# Shaping a minibinder against Immunity protein 50

The target is Immunity protein 50 of a polymorphic toxin system from Burkholderiales.

Target sequence: MTLSYLDFDYSEDYEGAGTFDAMASVSPQQWPALQSEVAQVLTWCQQQFPQGPAPLEDGGDWDYDLQGSEETVAPLALQFNAATGAIERRAGAPGAPRITLTLSVSGSPSFCQALRSAFDLS

Starting binder sequence: MLVLVKVFGYDRLGDYMEVWREIVWLPPGNSERQPAEHIERVAEEAIREVRKEGFSNFSVFVFVPKVH

Structure prediction before any mutation:
């Protein structure tokens, strides 16, 4: 299976678990495709390793961390009203949101090898 | 914006490994200085904690999202 948005980087921690990390920033128009990739990865994990997701310290084969944020920056249109002395705020141009997602998937060496093979990860 | 902060350090046997990871949310609209100061505080706190576990000689790495 080929991923267009999730580009994983791999590392091992001092407890012996492997972790694949992917981070992506997308537009709202790209968001459904990114969501679909995340769902594909996690569905594969669940189907192939039903002893997860669960904390690895509790004997789970794999676990994950999925986080997201959405940011919009829009300019303000401001004007001084000399008659009243006030600063007036007008509706400015609408901002476009950016959506950021992080997915970390961790597991045993056998889990990590299987995941790498399934999605052709380096 | 979300970023991933990783801290690496040496254990007592001299092995170099990842000792801390944290997803950090950085507020929008800041100068470049303010986000860097926030990451530095996160890394300093992490280093304090893992030094108690016997790790030393730390390196901090920041990973940012790939823009599409």
């Amino acid at each position: 299976m080929t991923l267009s948005y999730l580009d994983f980087d791999y590392s091992e921690d001092y407890e012996g678990a492997g972790t694949f990390d992917a981070m992506a920033s997308v537009s709202p128009q790209q968001w459904p495709a990114l969501q679909s990739e995340v769902a594909q990865v996690l569905t594969w994990c669940q189907q192939q390793f039903p002893q997860g997701p669960a904390p690895l310290e509790d004997g789970g084969d794999w676990d994950y961390d999925l986080q997201g944020s959405e940011e919009t920056v829009a300019p303000l249109a401001l004007q001084f009203n000399a008659a009243t002395g006030a600063i007036e705020r007008r509706a400015g141009a609408p901002g476009a949101p950016r959506i950021t997602l992080t997915l970390s998937v961790s597991g045993s060496p056998s889990f990590c090898q299987a995941l790498r093979s399934a999605f052709d990860l380096s | 914006m979300l970023v991933l902060v990783k801290v690496f350090g040496y254990d007592r046997l001299g092995d170099y490994m990842e000792v801390w990871r944290e997803i950090v949310w950085l507020p929008p609209g800041n100068s470049e200085r303010q986000p860097a100061e926030h990451i530095e505080r996160v890394a300093e706190e992490a280093i304090r904690e893992v030094r108690k576990e016997g790790f030393s000689n730390f390196s901090v790495f920041v990973f940012v999202p790939k823009v599409h």

All structures and binding effects described here are computed predictions, and none has been measured.

## The central strands and their neighbours

Step 1 makes the binder substitutions Lys6Arg and Pro65Glu. Benchmarked against the parent, meaning the best design so far, the variant ranks lower for predicted binding. In the parent, Lys6 on the first strand forms salt bridges with target Asp9 and Asp21 and a hydrogen bond with target Ser11. Pro65, in the binder's C-terminal loop, rests against target Met23, Ala24 and Thr100.

The variant has no reliable modelled pose, so its contacts are unknown. Arginine keeps the charge but changes its geometry, while glutamate brings a charge to a packing site. Either could be responsible.

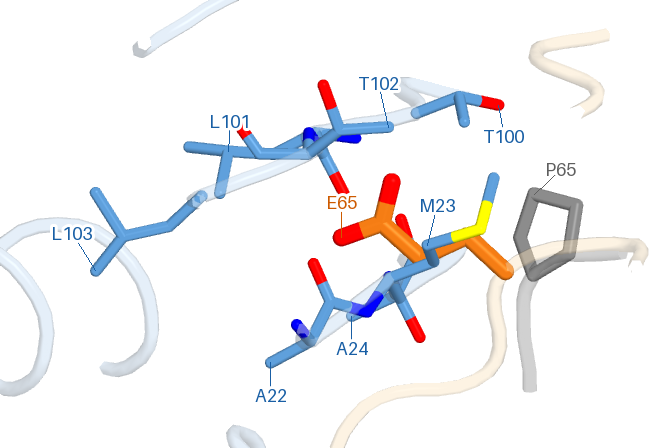
Pro65Glu, with the variant laid onto the parent's pose, showing the old side chain in gray, the new one in orange, and target residues including Met23, Ala24 and Thr100 in blue. Here and below, any dashes link polar atoms that lie close in one sampled model; the text follows the consensus of the predictions, so the two can differ.

Step 2 reverses charges on the binder's second strand with Glu18Lys and Arg21Glu. What the pair does to predicted binding is weaken it. Both original residues hydrogen-bond to target Ser11, and Arg21 also lies against target Thr19 and forms a salt bridge with target Asp21. The variant cannot be placed with confidence, but a glutamate facing that aspartate would plausibly turn attraction into repulsion.

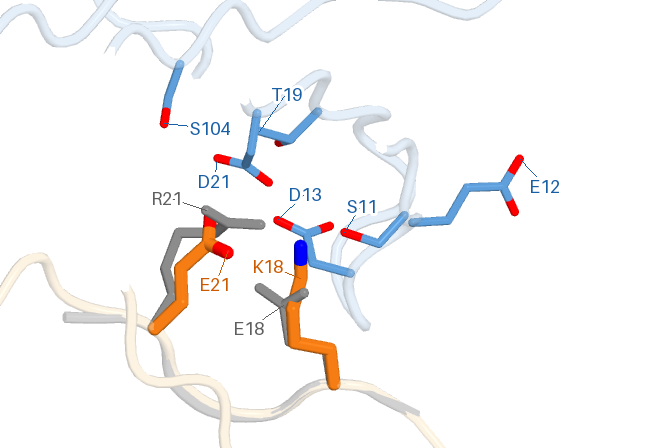
Arg21Glu and Glu18Lys, laid onto the parent's pose near target Ser11, Thr19 and Asp21.

In step 3, carrying Trp25His and Pro35Lys, the binder is expected to attach more firmly. Trp25 on the second strand only grazes target Ser69, whereas the smaller histidine hydrogen-bonds to target Gln67. Binder Glu18 also gains a backbone hydrogen bond with target Tyr14. Position 35, in the binder's helix, has no lasting contact before or after. The histidine offers the more visible explanation, although the substitutions are not tested apart. This variant becomes the parent.

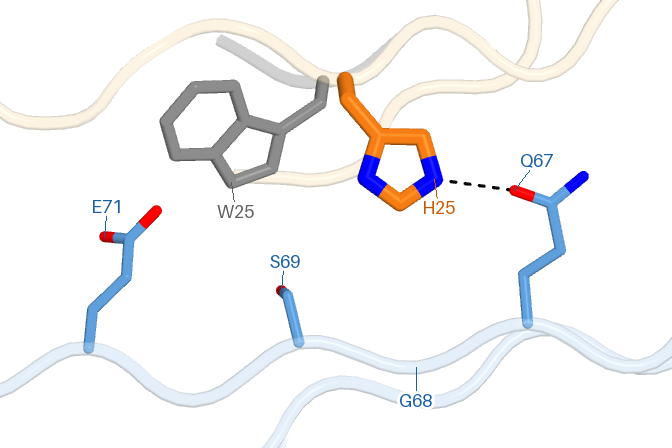
Trp25His beside target Gln67, Gly68, Ser69 and Glu71.

Step 4 pairs Val19Met with Arg21Thr. For predicted binding, the combination is strongly detrimental. Binder Val19 only brushes target Tyr14, while Arg21 engages target Ser11, Thr19 and Asp21. No dependable pose emerges. Threonine is short and uncharged and cannot replace the salt bridge, which fits the reading of step 2, though the methionine may add to the cost.

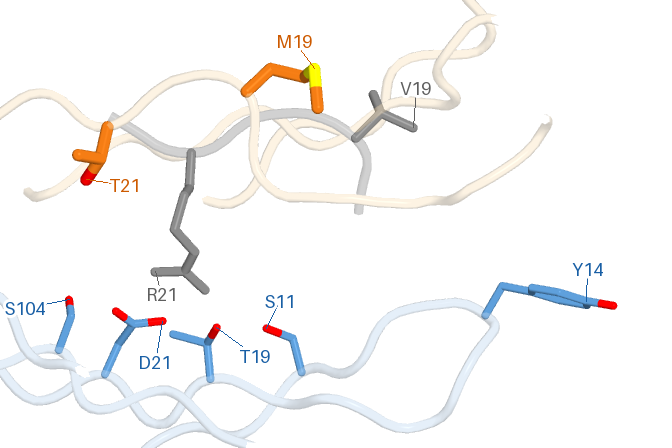
Arg21Thr and Val19Met with target Ser11, Tyr14, Thr19 and Asp21.

Step 5 introduces Leu2Asp and Val64Lys. The modelled effect on the binder's hold is a much looser grip. In the parent, Leu2 lies across target Gln67, Gly68, Ser69, Thr100 and Thr102, and Val64 sits at the fringe of target Met23. Both substitutions replace a hydrophobic side chain with a charged one. Without a trustworthy pose, the loss cannot be assigned to either.

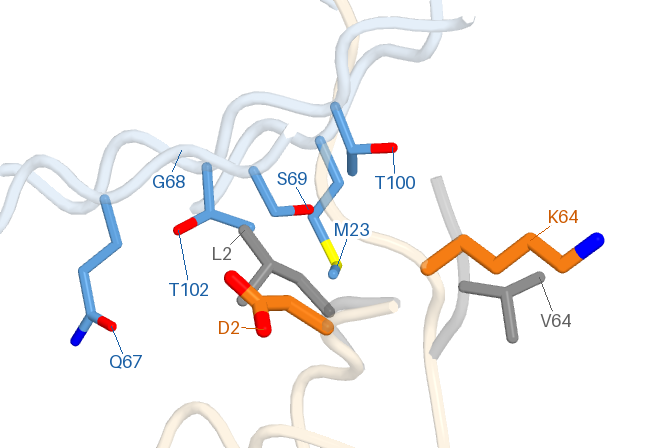
Leu2Asp and Val64Lys, laid onto the parent's pose near target Met23, Ser69 and Thr100.

Step 6 brings Asp15Arg and Phe63Leu. Introduced into the parent, they produce a large gain in predicted binding. Binder Asp15 has no stable partner, but arginine both lies against target Tyr14 and hydrogen-bonds to it, a pairing that suits its long chain and flat guanidinium group. On the binder's third strand, Phe63 hardly reaches target Met23, whereas leucine settles against target Asp21, Ala22 and Met23. The smaller side chain appears to fit this surface better than the rigid ring.

The wider interface shifts too. Binder Phe8 meets target Ser11, and Arg21 gains a hydrogen bond to target Ser104. Meanwhile, binder Leu2 loses much of its packing, and Glu18 comes near the like charge of target Asp21. The gain belongs to the pair, and both substitutions are carried forward.

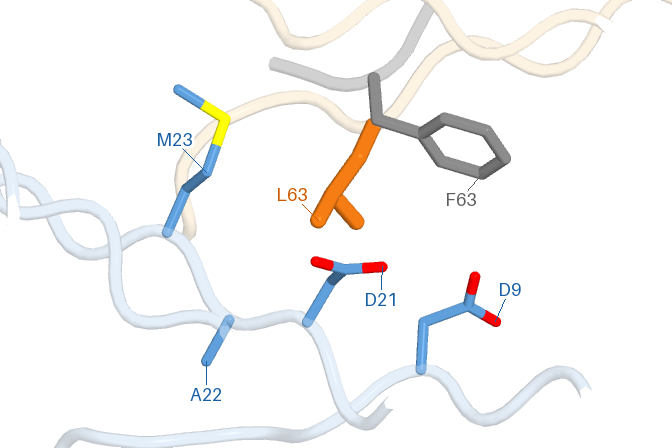
Phe63Leu with target Asp9, Asp21, Ala22 and Met23.

## The C-terminal loop along the target's strand

Step 7 tests Phe8Val with His68Lys. Compared with the parent, the variant ranks far lower for predicted binding. Valine loses the contact that Phe8 makes with target Ser11. Lys68 retains the histidine's packing against target Tyr5 and Val26 and its backbone pairing with target Ser25. However, the hydrogen bonds to the target's Tyr5 backbone and Arg98 disappear, and a new one to the target's Ser4 backbone apparently does not compensate. Both sites may contribute.

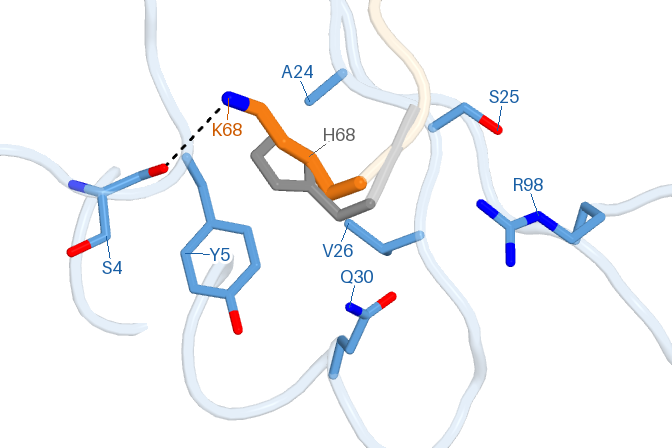
His68Lys among target Ser4, Tyr5, Ser25, Val26 and Arg98.

Step 8 makes Val3Leu and Pro65Ser. What these do to computed binding is weaken it greatly. Binder position 3 only skims target Met23 with either side chain. Ser65 still touches Met23 but loses the proline's contact with target Thr100. Farther away, binder His25 and Pro28 lose their contacts with target Glu71 and Val73, respectively. Proline supplies a nonpolar ring and restricts the backbone, so replacing it may cost both packing and loop order.

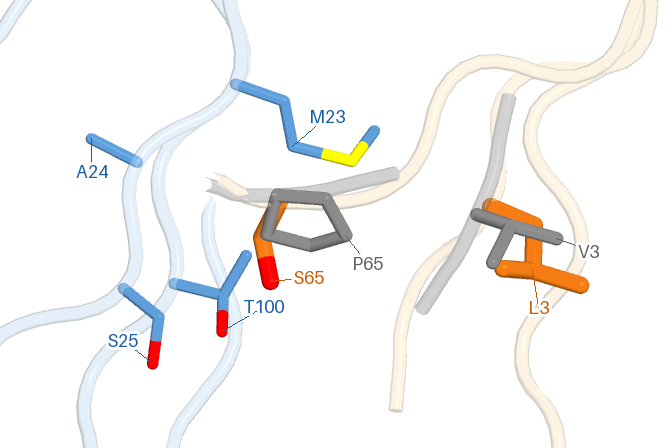
Pro65Ser and Val3Leu near target Met23, Ala24, Ser25 and Thr100.

With Ile23Thr and His68Met in step 9, the binder is predicted to attach less firmly. The smaller, polar threonine gives up the packing of Ile23 against target Thr102. Methionine preserves most of the histidine's contacts, including the backbone hydrogen bond to target Arg98, but lacks the bond to the backbone of target Tyr5. These losses seem to outweigh a new hydrogen bond from binder Lys66 to the backbone of target Ser4.

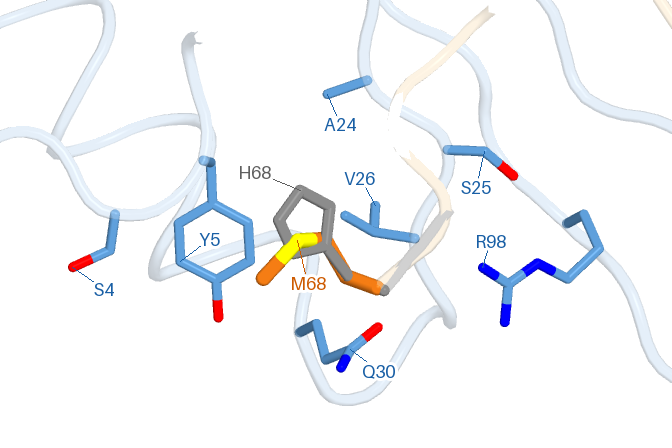
His68Met with target Tyr5, Ser25, Val26 and Arg98.

Step 10 combines Lys66Glu and His68Asn. For modelled binding, they are highly detrimental. Binder position 66 keeps its backbone pairing with target Met23 and Ser25, but now places a negative charge beside target Asp7. Asn68 adds a hydrogen bond to the backbone of target Ser25 and, like lysine and methionine, misses the one to target Tyr5. Repulsion and that missing bond are both plausible causes. Notice that intact backbone pairing does not guarantee an unchanged outcome.

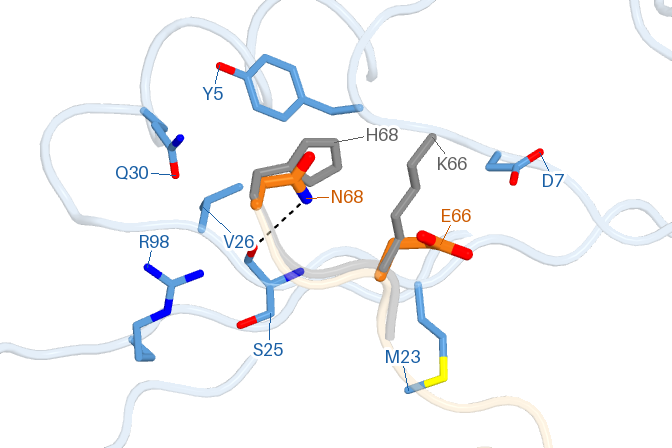
His68Asn and Lys66Glu with target Tyr5, Asp7, Met23 and Ser25.

## The third strand and the patch around target Tyr14

In step 11, the change is Tyr16Glu with Leu63Val, and the binder's predicted hold becomes far looser. The parent's Tyr16 makes only light contact with target Asp13 and Tyr14, while Leu63 fits against target Asp21, Ala22 and Met23. The variant's pose is too uncertain to read. Valine may be too short to fill the leucine's place, and glutamate may be unwelcome near target Asp13.

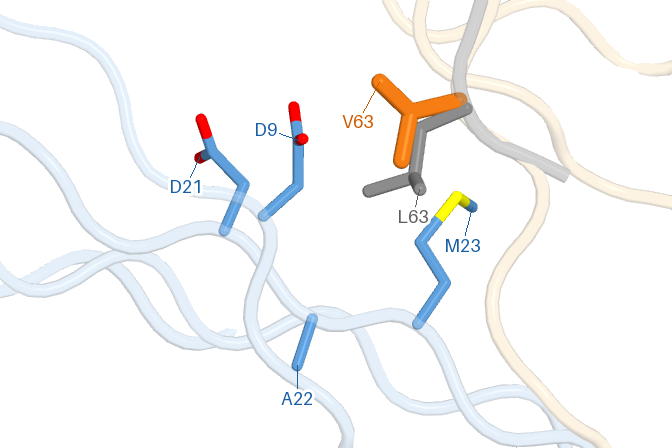
Leu63Val, laid onto the parent's pose beside target Asp9, Asp21, Ala22 and Met23.

Step 12 puts Leu63Arg and Lys66His into the parent, producing a large loss in predicted binding. Arg63 forms a salt bridge with target Asp9 and hydrogen bonds to the backbones of target Asp7 and Asp21, but gives up the leucine's packing against Asp21 and Ala22. His66 keeps the backbone pairing.

Elsewhere, binder Leu2 regains some packing, while Arg15 stops lying against target Tyr14, and binder His25 and Pro28 lose their links to target Glu71 and Val73. An attractive local salt bridge may therefore come at the expense of the overall fit.

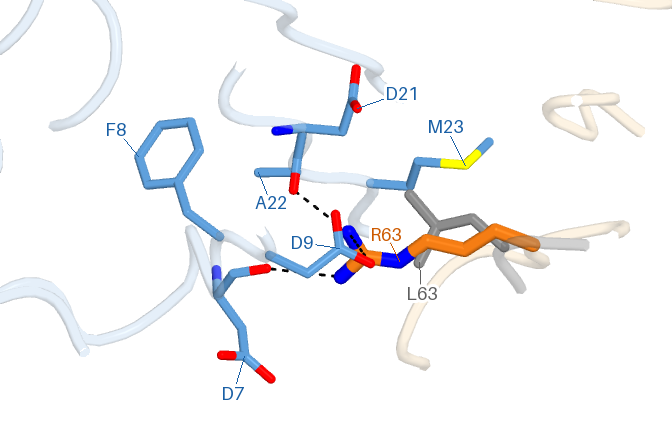
Leu63Arg with target Asp7, Asp9, Asp21 and Met23.

Step 13 makes Phe8Ala and Arg15Lys. Set against the parent, this variant ranks far lower for computed binding. Alanine no longer reaches target Ser11, and lysine keeps neither the hydrogen bond nor the packing with target Tyr14. Binder Pro28 and Leu63 also lose some packing, although Lys6 gains a hydrogen bond to target Ser11. Positive charge alone seems insufficient at binder position 15, but removing the Phe8 ring could also explain the result.

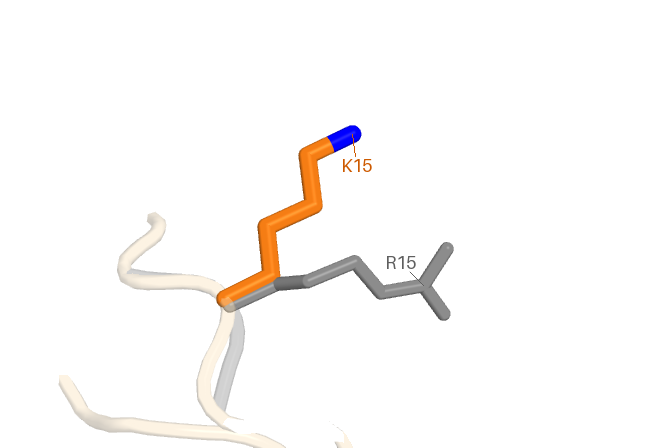
Arg15Lys, with the old binder laid onto the new pose and no target residue close enough to be drawn.

## The N-terminal strand and the periphery

Step 14 pairs Leu2Asp with Phe61Ser. Their predicted effect on binding is to strengthen it. In this parent, Leu2 rests only against target Thr100, and aspartate trades that contact for a hydrogen bond to target Ser69. Binder Phe61 has no persistent contact, and serine just approaches target Asp9. Binder His25 loses its hydrogen bond to target Glu71.

Recall that Leu2Asp is also part of the large loss in step 5. There it accompanies Val64Lys and replaces a more extensively packed leucine, and either difference might explain the contrast. The variant with Asp2 and Ser61 becomes the parent.

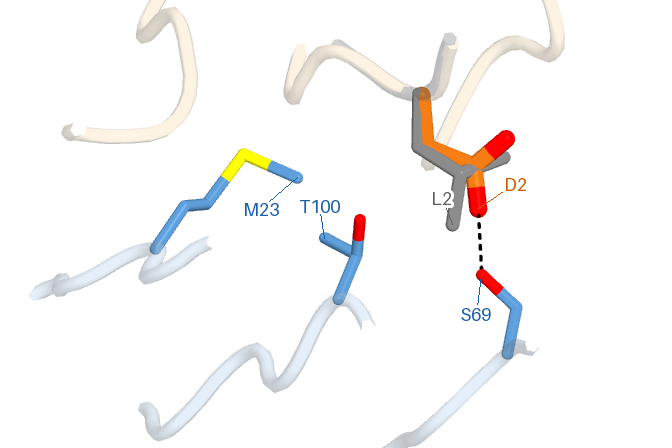
Leu2Asp near target Met23, Ser69 and Thr100.

Carrying Ile23Leu and Pro28Thr in step 15, the binder is expected to attach about as firmly as before. Leu23 keeps contact with target Gln67 but loses target Thr102. Thr28 stays against target Val73 and replaces packing against target Glu71 with a hydrogen bond. These changes may be individually small or may cancel. The parent is retained.

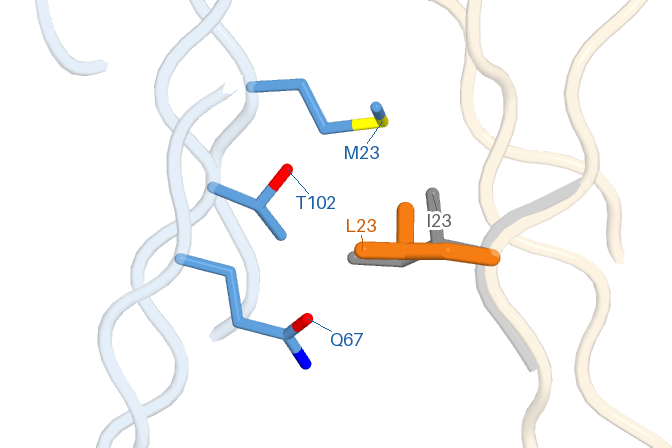
Ile23Leu with target Met23, Gln67 and Thr102.

Step 16 tries Asp2Pro and Leu4Met. For predicted binding, the pair is roughly neutral. Proline exchanges the hydrogen bond to target Ser69 for packing against target Met23 and Thr100. Methionine lies against target Asp21 as leucine does, and binder Ile23 loses contact with target Gln67. Binder position 2 seems able to use either polar or nonpolar contacts. Neither substitution is kept.

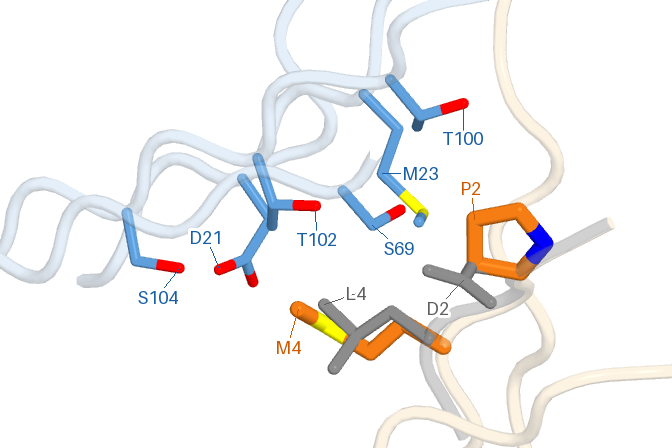
Asp2Pro and Leu4Met with target Asp21, Met23, Ser69 and Thr100.

In step 17, the change is Asn30Asp with Val50Ala, and the modelled hold is neither appreciably tighter nor looser. Binder position 30 lies in a loop and position 50 in the helix. Neither keeps contact with the target before or after, which is consistent with the outcome. The parent stays.

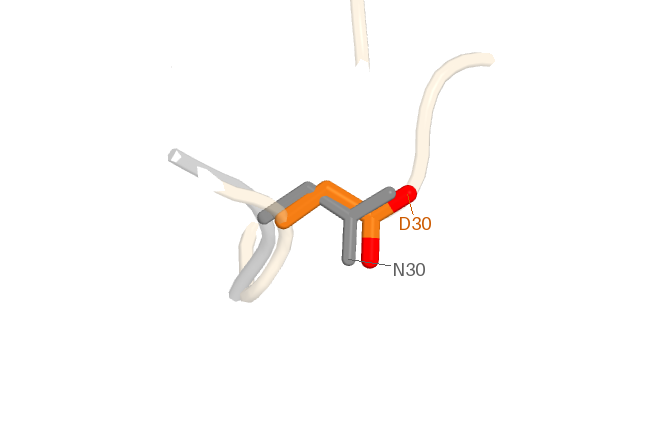
Asn30Asp, with no target residue near enough to be drawn.

Step 18 introduces Leu4Ile and Glu18Gln, which produce a large loss in predicted binding. Ile4 adds contact with target Met23. Gln18 removes the like charge near target Asp21, hydrogen-bonds to target Ser11 and pairs with the backbone of target Glu12. These local contacts do not explain the loss.

A possible cause lies nearby, where binder Arg15 and Tyr16 lose their hydrogen bonds to target Tyr14. Binder Ile23 also leaves target Gln67. The second strand may have shifted into a less favorable position despite its new contacts.

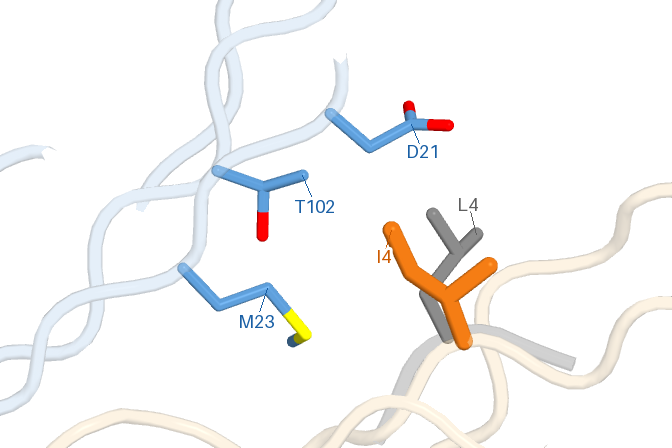
Leu4Ile beside target Asp21, Met23 and Thr102.

## The interface as a whole

The best design is the variant from step 14, which carries Leu2Asp, Asp15Arg, Trp25His, Pro35Lys, Phe61Ser and Phe63Leu. It ranks far above the start for predicted binding, and its interface is modelled with confidence.

Final binder sequence: MDVLVKVFGYDRLGRYMEVWREIVHLPPGNSERQKAEHIERVAEEAIREVRKEGFSNFSVSVLVPKVH

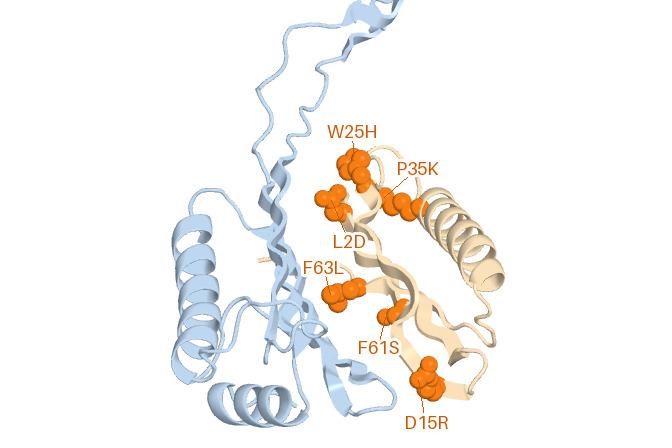
The whole final complex, with the target in pale blue, the binder in pale orange and the side chains that differ from the start as orange spheres.

Because the substitutions come in pairs, preferences at single positions remain inferences. At the centre, the predictions favor positive side chains facing the target's acidic strands: binder Lys6 against target Asp9 and Asp21, and binder Arg21 against target Asp21 and Ser104. Around them, they favor binder Phe8 over target Ser11, and an arginine at binder position 15 that holds target Tyr14 with help from binder Tyr16 and Met17.

Near target Met23, the predictions favor nonpolar side chains of a particular shape, namely binder Leu63 and Pro65. The binder's C-terminal loop then pairs with the target backbone through Lys66 and His68, and only histidine, of the residues tried at 68, bonds to the backbone of target Tyr5. Binder position 2 appears more adaptable, as do the noncontacting positions 30 and 50.

The predictions disfavor acidic residues at binder positions 21, 65 and 66, small side chains at 8, and valine or arginine at 63. They also argue against gaining a local contact at the cost of those elsewhere, especially around target Tyr14.